The binder, a nanobody, covered a mixed surface on an HD/PDEase domain-containing protein from Pseudomonadota: an acidic cluster, a pair of arginines, a hydrophobic helical patch and the loops around them. All structures and effects described here came from a computational model, and real binding may differ.

Target sequence: MHGKQQRKYTGEPYVLHCLEVARTVADVGGTPTMIVAALLHDVIEDTEATIEDVRAAFGEDIAQGVAWLTDASRPEDGNRAIRKAIDRAHLARAPAEMKTVKLADVISNTRSIVEHGDGFARVYLREISSLLEVLTEGDPALLRLAQAEVERGTAKWLT

Starting nanobody: EVQLVESGGGLVQPGGSLRLSCAASGFNFRAWDMSWVRQAPGKGLEWIGRIDHYGRTGYNPSLQSLVTISRDNSKNTLYLQMNSLRAEDTATYYCARDDGDDDTYGDYWGQGTTVTVSS

The two are predicted to dock like this:
Amino acid sequence: MHGKQQRKYTGEPYVLHCLEVARTVADVGGTPTMIVAALLHDVIEDTEATIEDVRAAFGEDIAQGVAWLTDASRPEDGNRAIRKAIDRAHLARAPAEMKTVKLADVISNTRSIVEHGDGFARVYLREISSLLEVLTEGDPALLRLAQAEVERGTAKWLT
Amino acid sequence: EVQLVESGGGLVQPGGSLRLSCAASGFNFRAWDMSWVRQAPGKGLEWIGRIDHYGRTGYNPSLQSLVTISRDNSKNTLYLQMNSLRAEDTATYYCARDDGDDDTYGDYWGQGTTVTVSS
Repeated sequence: MHGKQQRKYTGEPYVLHCLEVARTVADVGGTPTMIVAALLHDVIEDTEATIEDVRAAFGEDIAQGVAWLTDASRPEDGNRAIRKAIDRAHLARAPAEMKTVKLADVISNTRSIVEHGDGFARVYLREISSLLEVLTEGDPALLRLAQAEVERGTAKWLT
Repeated sequence: EVQLVESGGGLVQPGGSLRLSCAASGFNFRAWDMSWVRQAPGKGLEWIGRIDHYGRTGYNPSLQSLVTISRDNSKNTLYLQMNSLRAEDTATYYCARDDGDDDTYGDYWGQGTTVTVSS
């Protein structure tokens, strides 16, 4: 489903991002459910697939994981800040395992933003700083790494 | 330099259709959420709808049946399709880049393109 998509910051094939996130999850000892959820984490937003499609193909545990990683907000809910606050509140309720998957996602995206910087980096770094506050129950090593990447990005783009 | 340039406005008869374009340059268009906003003569701003970077759309409920927003990231262009136009749809139409700040629809706006619906 992701084979034709490109990364929003670089134009590279999006599947490489998903593989990177899954590898990071595997490296910290993530379960098979976490690894597959990482591979599929944007599938609902990026494709025509539904959570029911995921459930039918991969089972309930993976579908629930993907649901935690899928944005809760819709474009009509408000501007980007309002929508990101809704999504952050949704993730705040997620299990620690899914917070770990999200931390891996943050690490991959933040590295890309810091490397390829433009005016969007300012918007992204503000949002992700707030997001990390609700992911503290995730893997401690990934939390520290994500925080370090955000600090590096902030030093480069916001100061 | 960030630029947004709307085009496609003009005179149209009631019941007609019109497609507006917003050409973007000077920034990574594919990363940004975008909105369409309009302002009728002597009135305040009215939000038409938004398209996020995934391509998902959301609309003002009062306009939902009349408008469709799309984007083409390969052309850095945002589109607004309007159908069944009425005299009250006469307005200047703007595209805006959503940076998530507060009470605005975006940090950069185009100059607008004027649509006049008149028999």

Residues are numbered sequentially along each chain, without an antibody numbering scheme. Every mutation was made in the nanobody, on the template, meaning the best design so far and initially the starting sequence.

Binding was modelled for alanine 31 to serine, tryptophan 32 to valine and tyrosine 54 to histidine, and the result was a large loss against the template. Ala31 and Trp32 in CDR1 had rested against the target's Phe120, while Tyr54 in CDR2 hydrogen-bonded to its Asp42. The variant could not be placed reliably, and reduced hydrophobic cover may have contributed.

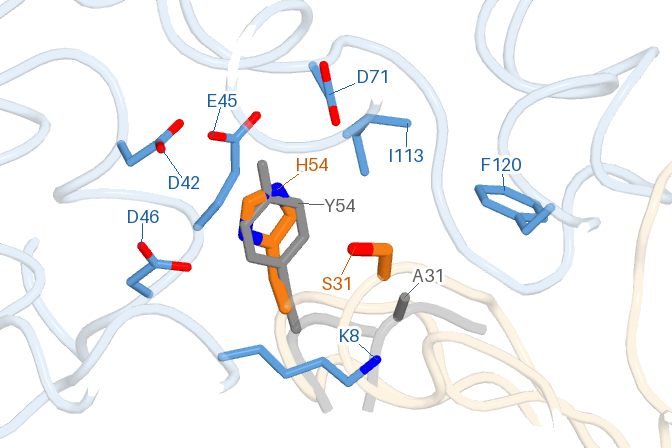
Tyrosine 54 to histidine and alanine 31 to serine, with old side chains gray, new ones orange, and target residues including Asp42 and Phe120 blue. Throughout, dashed lines are the polar contacts of just the one model drawn; the discussion ignores those that don't recur across predictions.

The binder bearing aspartate 33 to phenylalanine, threonine 57 to valine and aspartate 101 to alanine was predicted to fall far below the template. Asp33 had formed salt bridges with target Arg80 and Arg83, which an uncharged ring cannot replace. With no dependable complex, that explanation remained an inference.

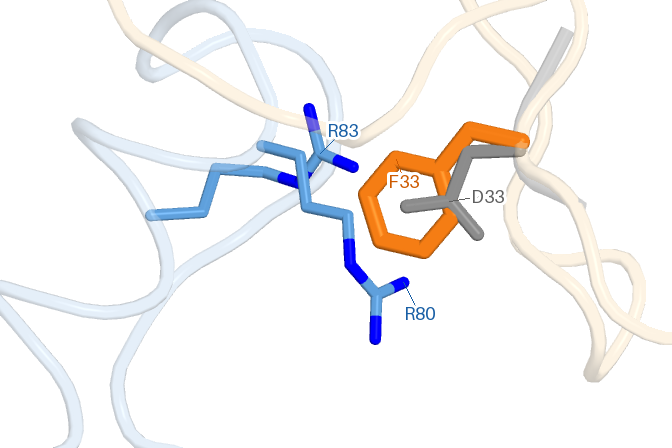
Aspartate 33 to phenylalanine, laid onto the template's pose, with target Arg80 and Arg83.

With asparagine 28 to tryptophan, tryptophan 32 to isoleucine and aspartate 33 to glutamate, predicted affinity was far lower than the template's. Asn28 had hydrogen-bonded to the backbone of target Lys8, and Trp32 had covered target Gly119, Phe120 and Val123. The new arrangement was uncertain, but isoleucine probably offered too little surface for that patch.

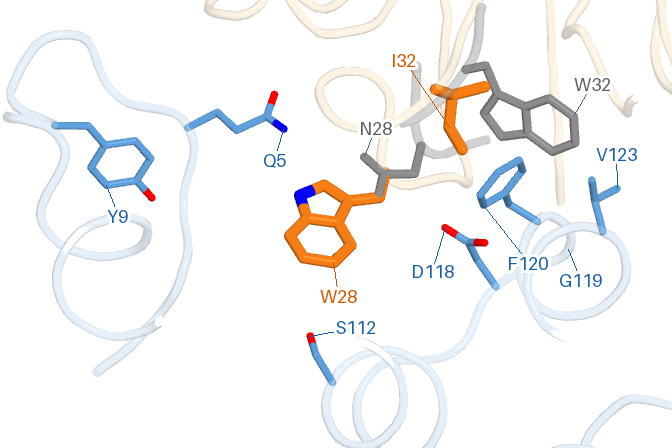
Asparagine 28 to tryptophan and tryptophan 32 to isoleucine, with target Tyr9, Phe120 and Val123.

For arginine 56 to aspartate, threonine 57 to phenylalanine and threonine 104 to asparagine, computed binding showed a large loss. Arg56 had paired with target Asp71, whereas both threonines only grazed the target. Charge reversal was the likeliest cause, though no trustworthy structure emerged to confirm it.

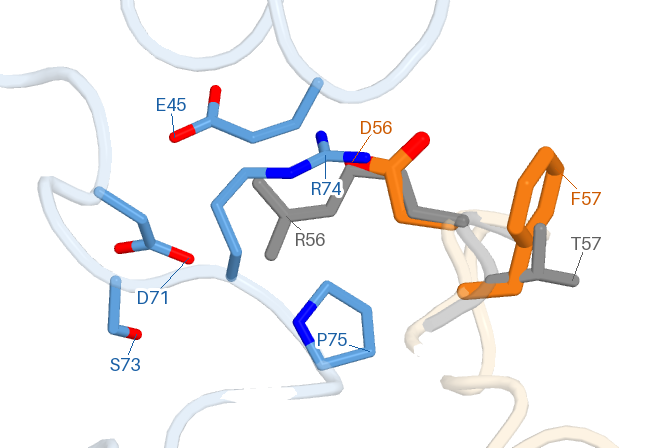
Arginine 56 to aspartate and threonine 57 to phenylalanine, laid onto the template's pose, with target Asp71 and Pro75.

The design carrying tryptophan 32 to leucine, aspartate 52 to leucine and tyrosine 54 to valine greatly underperformed the template in the prediction. Its placement was unresolved. It gave up aromatic rings at both the hydrophobic patch and the acidic cluster, where valine could not supply tyrosine's hydrogen bond.

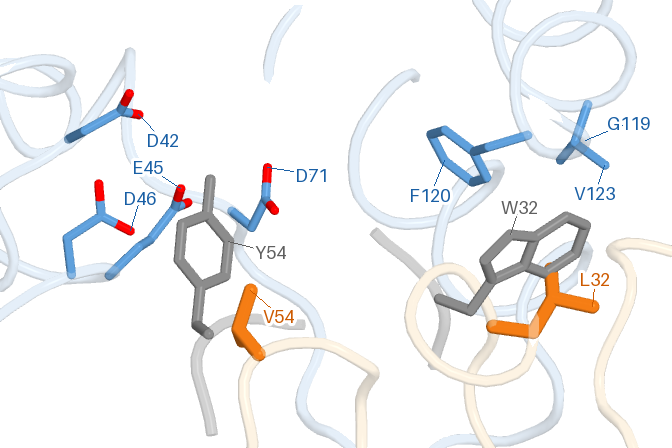
Tyrosine 54 to valine and tryptophan 32 to leucine, with target Asp42, Glu45 and Phe120.

Expected affinity after asparagine 28 to glutamate and glycine 58 to histidine was far lower. Glutamate lacks the amide that Asn28 had presented to the backbone of target Lys8, and histidine added bulk where Gly58 had skimmed target Pro75 and Glu76. Either could have mattered, and the model found no clear fit.

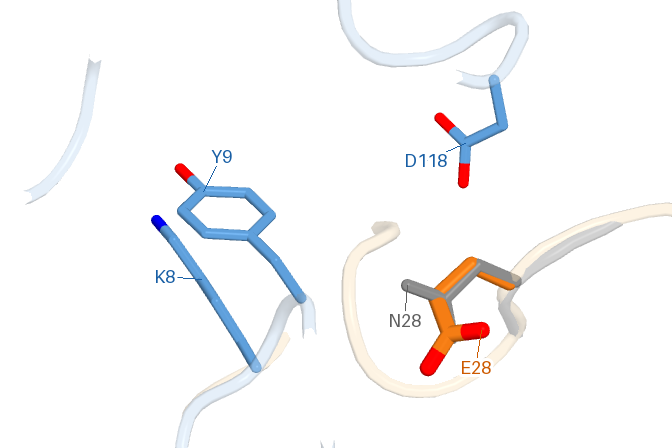
Asparagine 28 to glutamate, laid onto the template's pose, with target Lys8, Tyr9 and Asp118.

Modelling alanine 31 to tryptophan with aspartate 98 to leucine gave a large loss in binding. Ala31 had nestled against target Tyr9 and Phe120, while Asp98 in CDR3 had engaged target Arg83 and the Arg80 backbone. No reliable complex resulted, perhaps through crowding at the first site or loss of charge at the second.

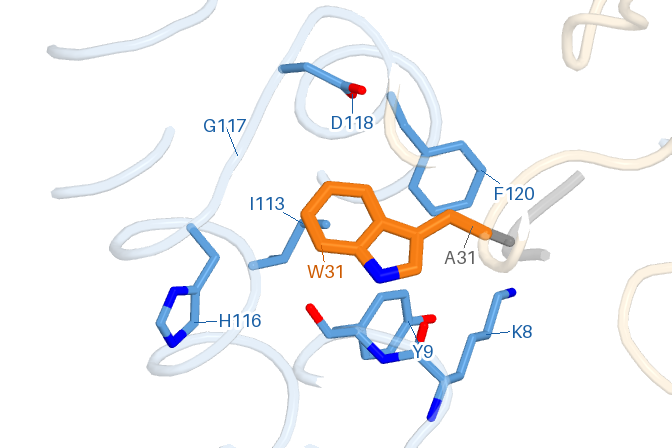
Alanine 31 to tryptophan, with target Lys8, Tyr9 and Phe120.

The binder with aspartate 33 to glutamate and arginine 56 to aspartate was predicted to trail the template by a wide margin. Both original residues had made salt bridges. Glutamate kept its charge but reached further, and aspartate may have repelled target Asp71, although the geometry was too uncertain to tell.

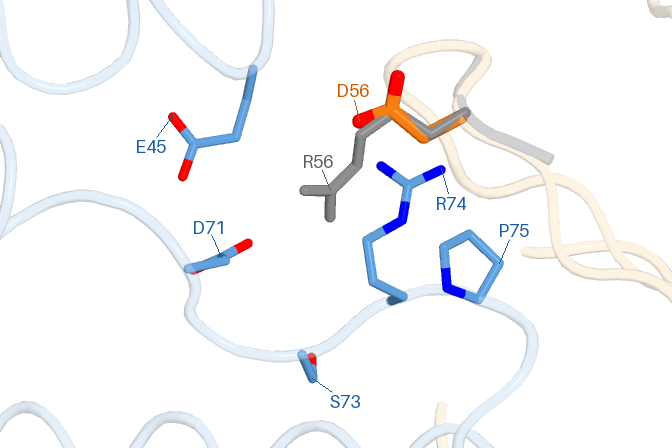
Arginine 56 to aspartate, laid onto the template's pose, with target Asp71 and Pro75.

With aspartate 33 to alanine and arginine 50 to glutamine, computed affinity was much lower. Arg50 had hydrogen-bonded to the backbone of target Pro75 and Gly78, despite lying near the like-charged target Arg83. Any relief of repulsion was presumably outweighed by disturbing those bonds or losing Asp33's salt bridges. No credible pose emerged.

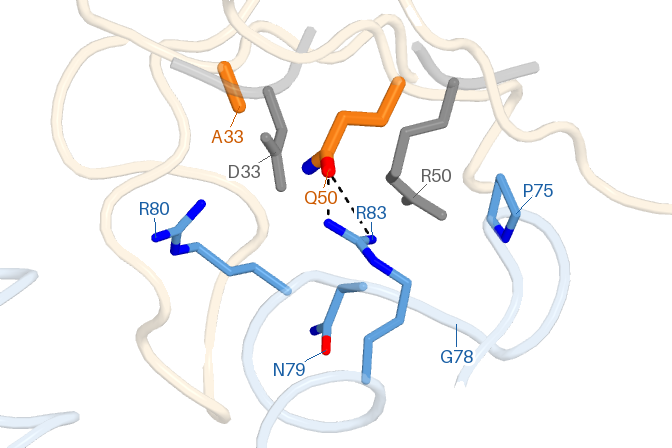
Arginine 50 to glutamine and aspartate 33 to alanine, with target Pro75, Gly78, Arg80 and Arg83.

Binding was computed for tyrosine 54 to arginine with aspartate 98 to valine, and the result was a large loss. The model could not settle on a complex. Arginine was a reasonable match for the acidic cluster, but valine could reproduce neither Asp98's salt bridge nor its hydrogen bond, making it the likelier liability.

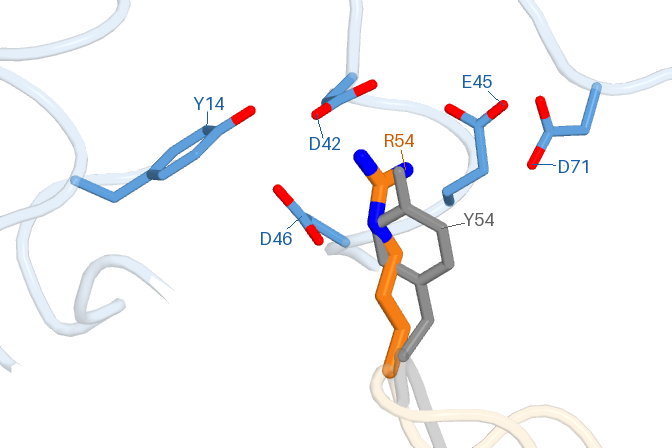
Tyrosine 54 to arginine, laid onto the template's pose, with target Asp42, Glu45 and Asp46.

The design bearing aspartate 33 to glutamate, arginine 56 to serine and aspartate 101 to isoleucine fared far worse than the template in the prediction. Serine could not form a salt bridge with target Asp71, and the longer acid may have fitted the target's arginine pair poorly. Its own contacts could not be established.

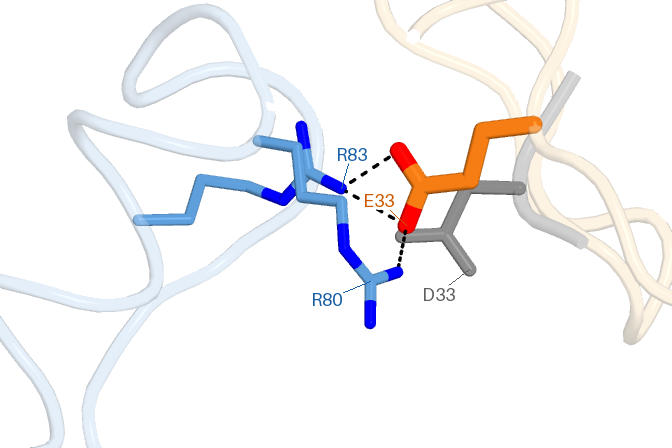
Aspartate 33 to glutamate, with target Arg80 and Arg83.

With aspartate 101 to serine, predicted affinity was higher, and this design became the template. The CDR3 residue hydrogen-bonded to target Asn79 through its own backbone both before and after, so the contacts did not explain the gain. Removing a charge from a very acidic loop may have helped.

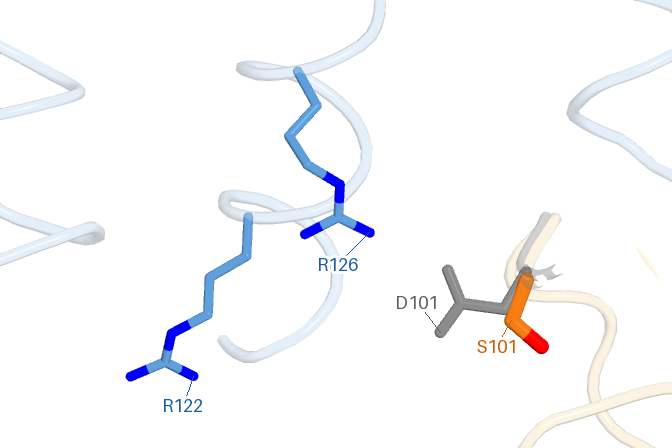
Aspartate 101 to serine, with target Arg122 and Arg126.

For histidine 53 to glutamine with glycine 100 to leucine, modelled binding showed a large loss against the new template. His53 had leaned on target Lys8, and Gly100 had lightly brushed target Asn79, Arg80 and Ala81. The variant had no well-defined position, possibly because it lost the ring or because leucine strained CDR3.

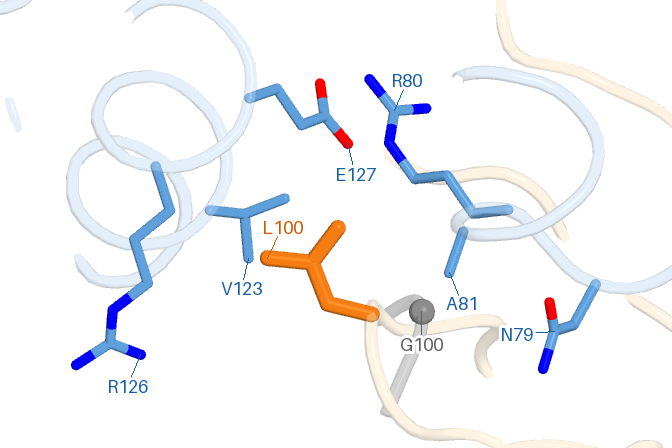
Glycine 100 to leucine, with target Asn79, Arg80 and Ala81.

The binder bearing glycine 58 to arginine was predicted to underperform the template severely. Gly58 had made only glancing contact with target Pro75 and Glu76, yet this mutation alone left no convincing complex. The position probably needed glycine's small size or backbone freedom.

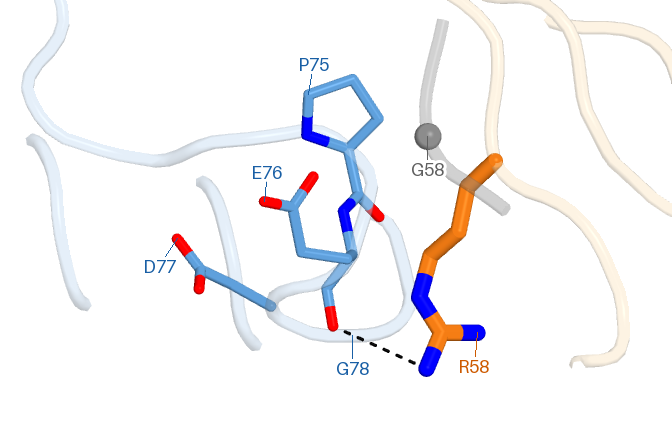
Glycine 58 to arginine, with target Pro75, Glu76 and Asp77.

After tyrosine 54 to arginine, threonine 57 to alanine and aspartate 98 to glutamate, expected affinity was higher, and all three were carried forward. Where Tyr54 had lain against target Asp42, Glu45 and Asp46, Arg54 formed salt bridges with them. Glu98 kept the links to target Arg83 and the Arg80 backbone, and Ala57 stayed peripheral. Elsewhere, Ala31 gained contact with target Lys8, while framework Trp47 lost contact with target Glu76 and Arg56 no longer sat close to the like-charged target Arg74.

Charge matching at position 54 plausibly drove the gain, though no design isolated it. The contrast with the earlier design combining Arg54 and Val98 suggested that the acid at 98 had to be retained.

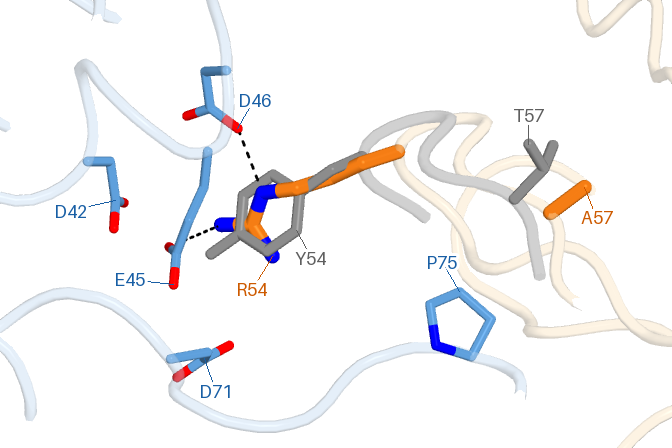
Tyrosine 54 to arginine and threonine 57 to alanine, with target Asp42, Glu45, Asp46 and Pro75.

Binding was modelled for alanine 31 to proline with alanine 57 to threonine, and the result was a gain, making this the template. Pro31 lay against target Tyr9 and Phe120, where alanine had met target Lys8 and Phe120. The restored Thr57 remained marginal, and the backbone of binder Asp103 gained a hydrogen bond to target Asn79. Proline may have stiffened CDR1 while suiting the aromatic rings, but its share of the gain was unknown.

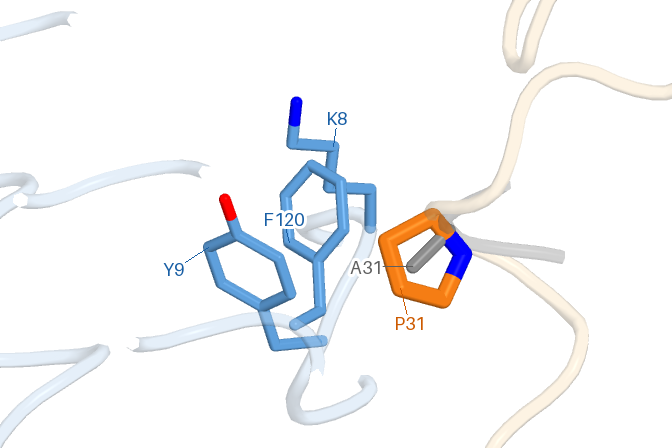
Alanine 31 to proline, with target Lys8, Tyr9 and Phe120.

The design carrying threonine 104 to tryptophan underperformed the template in the prediction and was not kept. Like threonine, tryptophan scarcely reached target Asn79. Meanwhile Pro31 lost contact with target Tyr9, and His53 with target Lys8, suggesting that the added bulk shifted the binder without gaining useful contact.

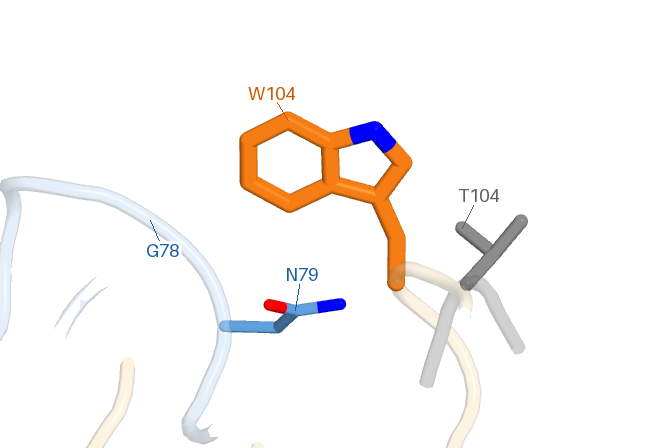
Threonine 104 to tryptophan, with target Gly78 and Asn79.

The best design overall combined alanine 31 to proline, tyrosine 54 to arginine, aspartate 98 to glutamate and aspartate 101 to serine. It was predicted to bind far better than the start, with moderate confidence in its interface.

Final nanobody: EVQLVESGGGLVQPGGSLRLSCAASGFNFRPWDMSWVRQAPGKGLEWIGRIDHRGRTGYNPSLQSLVTISRDNSKNTLYLQMNSLRAEDTATYYCAREDGSDDTYGDYWGQGTTVTVSS

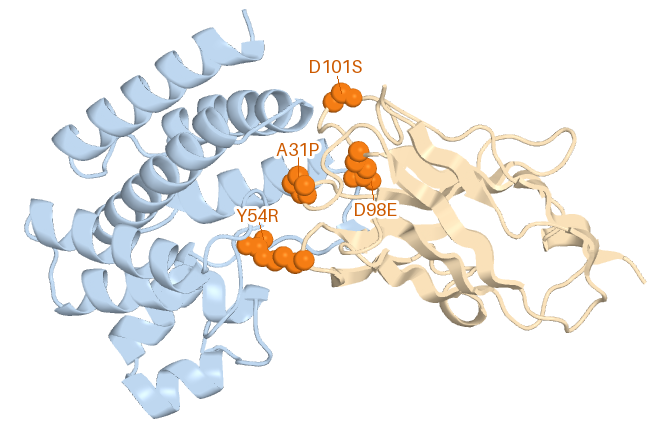
The final complex, with the target pale blue, the binder pale orange and side chains that differ from the start as orange spheres.

The predictions favored matching charge patch by patch. Binder Arg54 served the target's Asp42, Glu45, Asp46 and, in the final complex, Asp71, while binder Asp33 and Glu98 held the target's Arg80 and Arg83. The hydrophobic surface around target Phe120 suited a compact nonpolar residue at 31 and tryptophan's broad ring at 32. Binder Arg50 and Arg56 supported the interface at target Pro75, as did binder Arg30 and His53 at target Lys8, and serine was preferred to aspartate at binder position 101.

Single mutations argued against bulk at binder positions 58 and 104, however slight their contacts. The predictions also disfavored shrinking Trp32, replacing Asp33 even with glutamate, removing Arg56's positive charge and making position 98 hydrophobic, although those changes were tested only alongside others.